Antibody variants against a PLAT domain-containing protein

The target is a PLAT domain-containing protein from Euteleostomi: VLVPVKYEVIVVTGSQKGSGTDANVHITIFGVNGDSGKRRLKQKFRNLFERGSTDRFYLEILELGELKKVWIEHDSSGISPGWLVERVEITNSATGITTNFPCGKWLDKNKGDQLTWRELFPRS

The starting antibody Fv, with heavy (HC) and light (LC) chains each numbered sequentially: VH: QVQLVQSGAEVKKPGASVKVSCKAFGYTFTDYEIHWVRQAPGQGLEWVGWIATEEDFTNYAQKFQGRVTMTRDTSISTAYMELSRLRSDDTAVYYCARDELYRYSPNVLEYWGQGTMVTVSS VL: DIQMTQSPSSVSASVGDRVTIACRASQSVGNYFNWYQQRPGKAPQLLIYAASYLQSGVPSRFSGSGSGTDFTLTINSLQPEDFATYYCQQKKRYPYTFGGGTKLEIK

Every structure and every effect on binding here is a computational prediction, not a measurement.

1. Q: In CDR-H3, HC L101 rests against target T54 and R56, while HC Y102 grazes target T54 and R87. After HC L101S and Y102F, how well does the antibody bind? A: Probably far less well, and no reliable complex is predicted. Serine may be too small to cover the surface that leucine does, though the lost tyrosine hydroxyl could also matter.

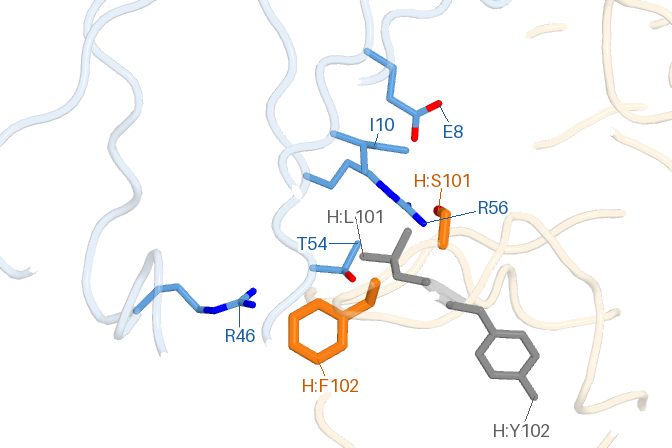
HC L101S and Y102F overlaid on the earlier pose, with old side chains in gray, new ones in orange and target residues, including T54 and R56, in blue. These views use one predicted model apiece and draw its polar contacts as dashes; only those that persist from model to model count as bonds in the text.

2. Q: HC E33 in CDR-H1 forms a salt bridge with target R56 and a hydrogen bond to target Y58, close to the like-charged target E8. Does a variant with HC E33D and Y102W retain, exceed or fall short of the running best's binding? A: It is predicted to fall far short, with no dependable placement. Aspartate may not reach glutamate's partners, or the bulky tryptophan may crowd CDR-H3.

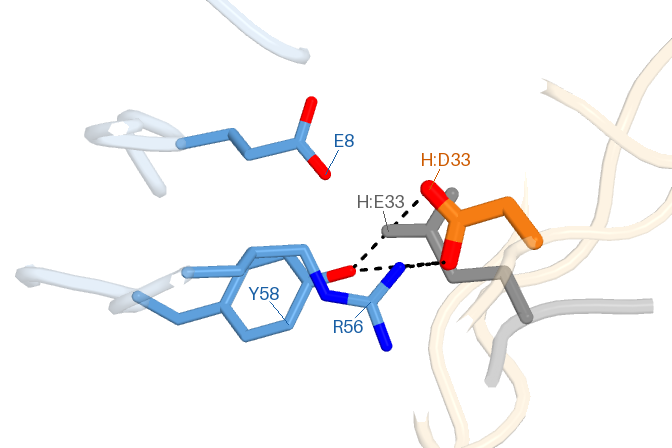
HC E33D beside target E8, R56 and Y58.

3. Q: HC E33Q keeps the side chain's length but removes the charge facing target R56 and E8. What does it do to affinity? A: It sharply lowers predicted affinity and leaves the binding geometry uncertain. In this particular design, the salt bridge to target R56 may be worth more than any relief from repulsion.

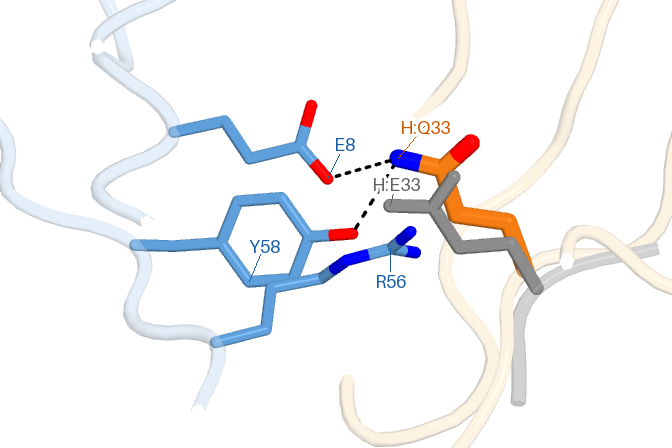
HC E33Q with target E8, R56 and Y58.

4. Q: HC F57 in CDR-H2 lies against target K6, Y58 and S93. True or false: HC F57Y weakens predicted binding. A: True, and by a lot, with no convincing bound arrangement. The replacement adds only a hydroxyl, which suggests that this spot lacks either the room or a hydrogen-bond partner for it.

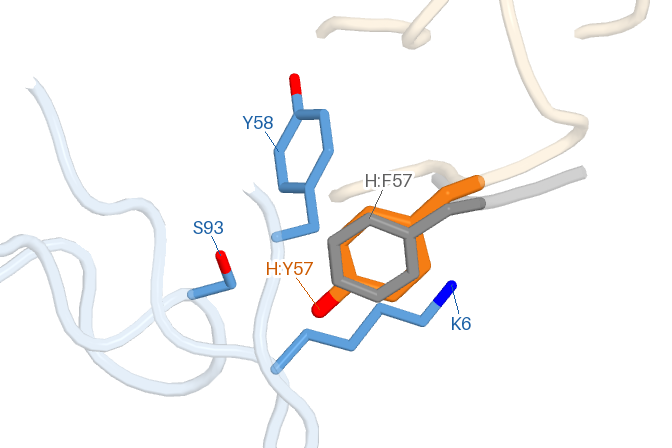
HC F57Y among target K6, Y58 and S93.

5. Q: LC R93 in CDR-L3 leans on target I97, and HC E33 engages target R56 and Y58. What happens to binding with HC E33F and LC R93S? A: It probably deteriorates badly, and the antibody cannot be placed with confidence. A phenyl ring cannot make glutamate's polar bonds, a plausible cause, although the small serine may also give up useful packing.

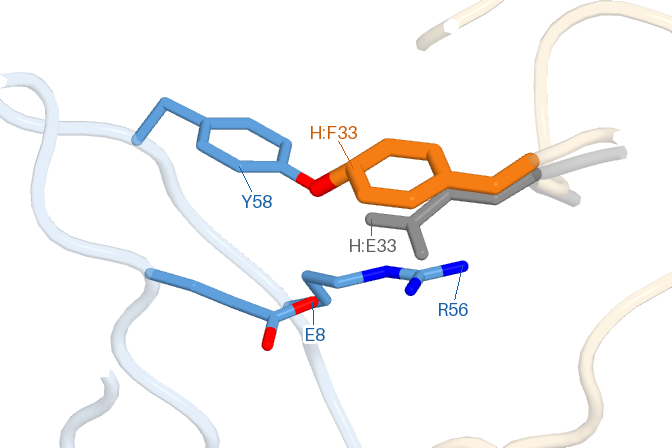
HC E33F facing target E8, R56 and Y58.

6. Q: LC Y32 in CDR-L1 hydrogen-bonds to target E89 and touches target T98. LC Y94 lies along target S93, T95 and G96, bonding backbone to backbone with T95. After LC Y32H and Y94L, how well does the antibody bind? A: Probably much less well, with no trustworthy pose. Histidine has a shorter reach and leucine lacks a flat ring, so either could loosen the fit. The starting design remains the running best.

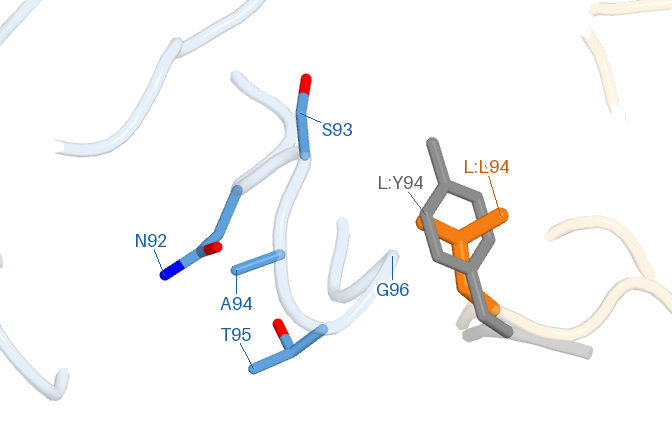
LC Y94L overlaid on the earlier pose, beside target N92 through G96.

7. Q: HC T58 in CDR-H2 makes no lasting target contact, while LC R93 touches target I97. Does a variant with HC T58A and LC R93E retain, exceed or fall short of the running best's binding? A: It is predicted to exceed it, and both replacements are carried forward. HC A58 stays clear of the target, and LC E93 still meets target I97. New hydrogen bonds link the HC T30 backbone to target R56, and LC Y32 and Y94 to the target backbone at N100 and S93, respectively. Some CDR-H2 packing is lost, as is the salt bridge from HC D99 to target R56. The interface may be settling differently, but neither replacement can be credited alone.

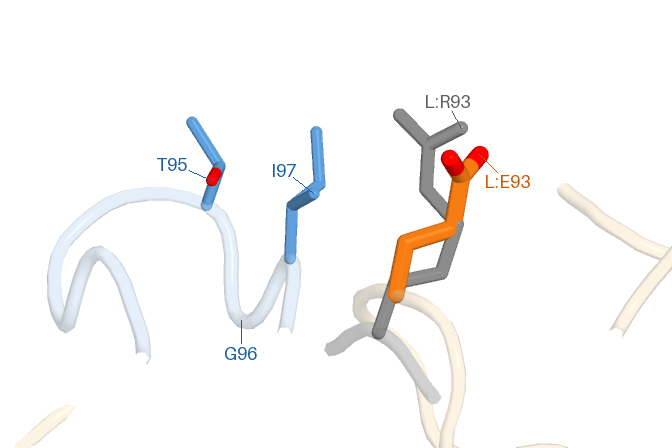
LC R93E near target T95, G96 and I97.

8. Q: HC E33 still touches target R56 and Y58 near target E8, now without its salt bridge, and LC E93 rests on target I97. What do HC E33Q and LC E93Q do to affinity? A: They leave predicted affinity about unchanged, so neither is kept. HC Q33 hydrogen-bonds to target E8 and Y58, LC Q93 keeps the packing, and HC D99 and L101 pick up contacts with target R56. Glutamine may be tolerated this time because there is no salt bridge at HC 33 to lose.

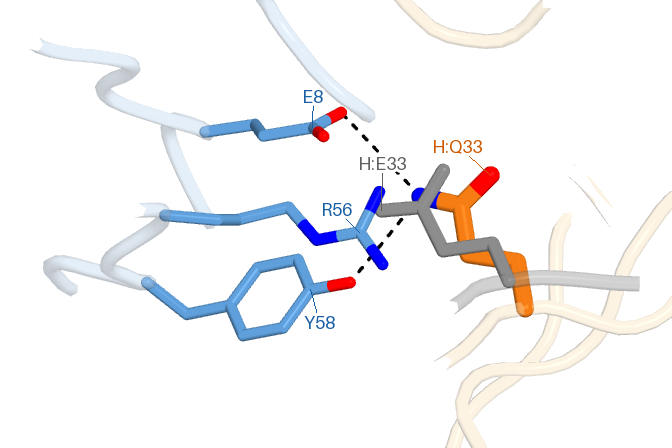
HC E33Q alongside target E8, R56 and Y58.

9. Q: HC E55 in CDR-H2 pairs with the charge of target K6 and touches target Y58, while the HC Y102 backbone bonds to target R87. True or false: HC E55Y with Y102R weakens predicted binding. A: False; it hardly shifts, and the running best stands. HC Y55 still meets target Y58 but forfeits the salt bridge, and HC R102 only brushes target R87. Gains elsewhere, such as HC W50 against target Y58, may offset the losses.

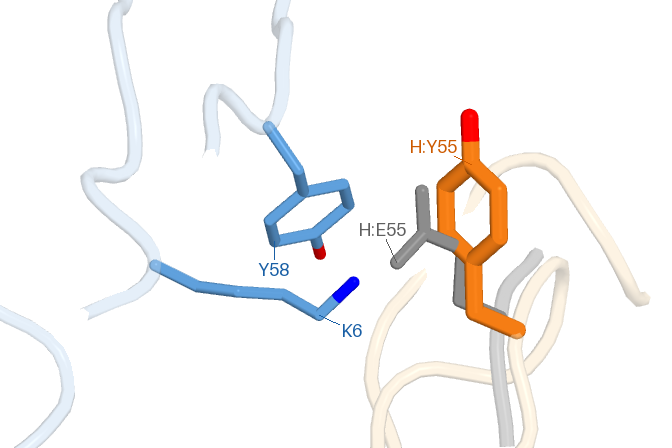
HC E55Y next to target K6 and Y58.

10. Q: HC N59 in CDR-H2 hydrogen-bonds to the target backbone at S93, and LC Y96 in CDR-L3 does so at target G96, which it also presses against. What happens to binding with HC N59S and LC Y96Q? A: It probably stays level, and the pair is not kept. HC S59 preserves the hydrogen bond, whereas LC Q96 makes no consistent contact. The tyrosine's hold on target G96 therefore looks dispensable.

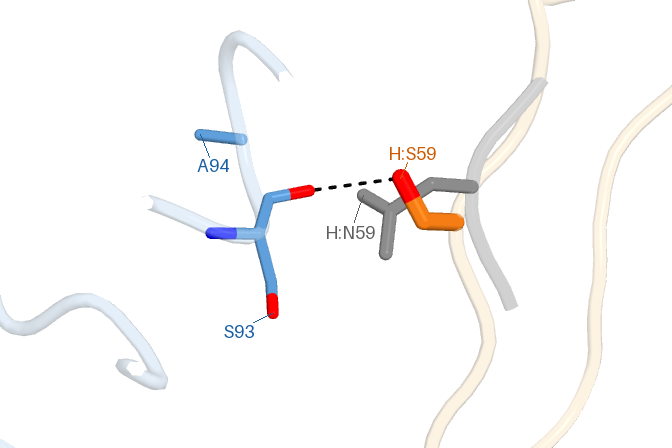
HC N59S beside target S93 and A94.

11. Q: HC E33 sits among target E8, R56 and Y58, and HC E100 in CDR-H3 has no regular target partner. After HC E33Q and E100T, how well does the antibody bind? A: Probably better, making this the running best. HC Q33 hydrogen-bonds to target E8 and Y58 and lies against target R56, while HC T100 remains unengaged. HC D99 regains its salt bridge to target R56, HC L101 packs there too, and HC N107 bonds to target E8. Shedding two negative charges may ease the approach to target E8, though each replacement's share is unresolved.

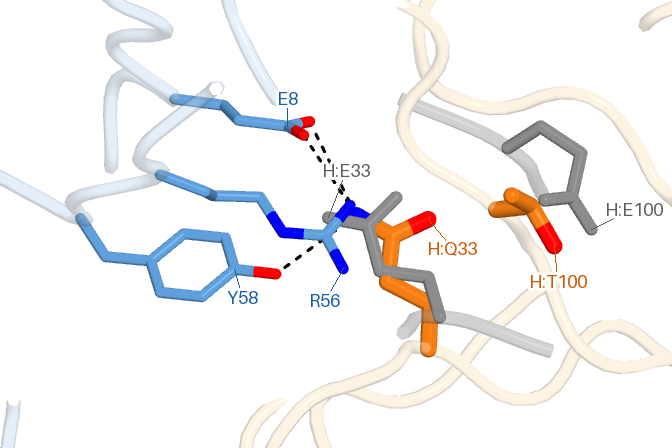
HC E33Q and E100T with target E8, R56 and Y58.

12. Q: LC Y96 touches target G96 and bonds to its backbone. Does the LC Y96W variant retain, exceed or fall short of the running best's binding? A: Its computed binding exceeds it, and the replacement is kept. Yet LC W96 has no persistent target contact, and LC Y94 loses its hydrogen bond to target S93 and its packing against target A94. The contacts do not explain this gain.

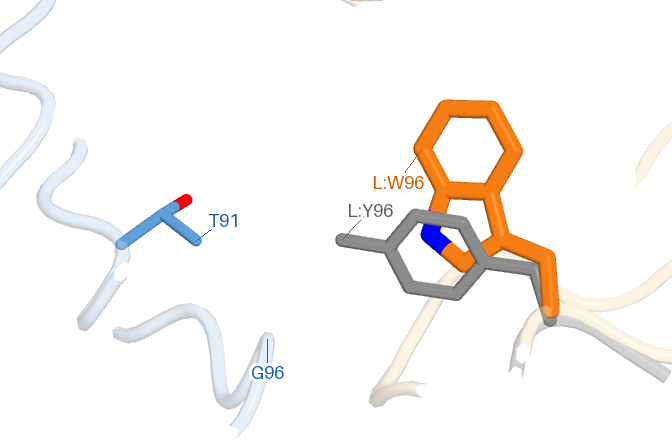
LC Y96W near target T91 and G96.

13. Q: HC F57 now rests on target K6 and Y58, and LC K91 in CDR-L3 just reaches target T98. What do HC F57D and LC K91R do to affinity? A: They greatly lower expected affinity, leaving no credible complex. Aspartate could in principle pair with target K6, but it probably cannot stand in for the ring's packing. The larger arginine may also contribute.

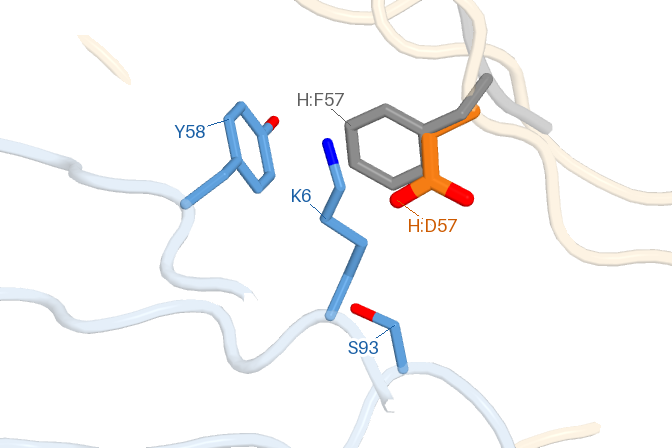
HC F57D overlaid on the earlier pose, with target K6, Y58 and S93.

14. Q: HC Y104 in CDR-H3 skims target E86 and R87. True or false: HC Y104F weakens predicted binding. A: False; it stays about the same, and the running best keeps its tyrosine. Phenylalanine makes the same glancing contacts, so the hydroxyl appears to add little.

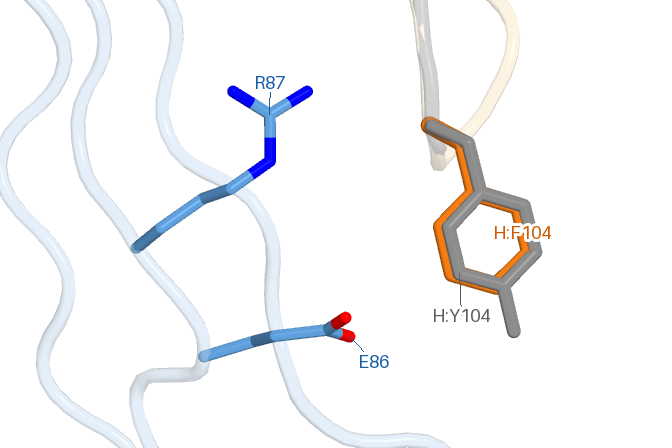
HC Y104F beside target E86 and R87.

15. Q: HC Q33 bonds to target E8 and Y58, and LC Y94 covers target S93, T95 and G96. What happens to binding with HC Q33N and LC Y94G? A: It probably deteriorates severely, with no reliable pose, so neither is kept. Asparagine may be too short to span both partners, while glycine removes the ring and could make CDR-L3 floppier.

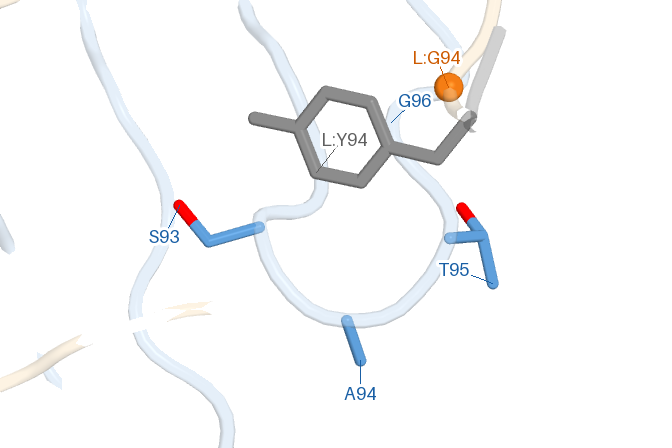
LC Y94G overlaid on the earlier pose, along target S93 through G96.

The overall best is variant 12, which carries HC E33Q, T58A and E100T with LC R93E and Y96W, and is predicted to bind far better than the start: VH: QVQLVQSGAEVKKPGASVKVSCKAFGYTFTDYQIHWVRQAPGQGLEWVGWIATEEDFANYAQKFQGRVTMTRDTSISTAYMELSRLRSDDTAVYYCARDTLYRYSPNVLEYWGQGTMVTVSS VL: DIQMTQSPSSVSASVGDRVTIACRASQSVGNYFNWYQQRPGKAPQLLIYAASYLQSGVPSRFSGSGSGTDFTLTINSLQPEDFATYYCQQKKEYPWTFGGGTKLEIK

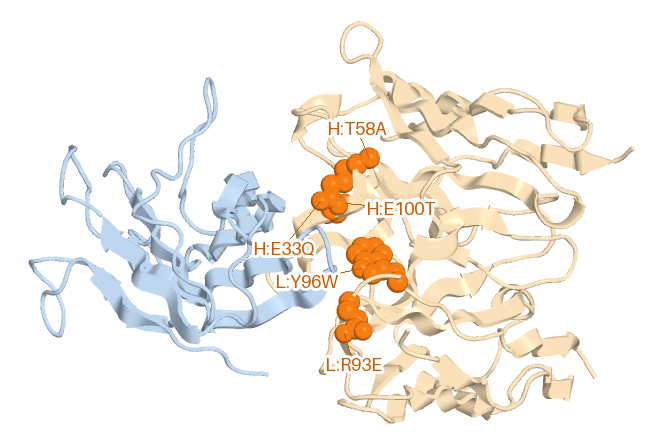
The whole final complex, with the target in pale blue, the antibody in pale orange and side chains that differ from the start as orange spheres.

At the target strands bearing E8, R56 and Y58, the predictions favor a polar side chain of glutamine's length at HC 33. Context matters, since glutamine fares badly in the starting design but belongs to the best one. Around it, HC D31 and D99 supply negative charges for target R46 and R56, HC L101 adds hydrophobic packing, and HC N107 hydrogen-bonds to target E8. The modelled interface also uses HC R103 against target E86 and HC P106 against target I10 and E89, though no variant tests them.

The predictions also favor phenylalanine at HC 57 against target K6 and Y58, and tyrosines at LC 32 and 94 against target E89 and the loop around target S93. Backbone bonds from LC K92 and Y94 to target T98 and T95 complete that side. HC 55, 59, 102 and 104 appear more forgiving. Tryptophan is preferred at LC 96, and HC A58 with LC E93, like HC Q33 with T100, is best kept as a pair.

The clearest thing to avoid is a hydroxyl on the HC 57 ring. On the evidence of paired replacements only, the predictions also disfavor shorter or aromatic side chains at HC 33, a small polar one at HC 101, and losing the ring at HC 57 or LC 94.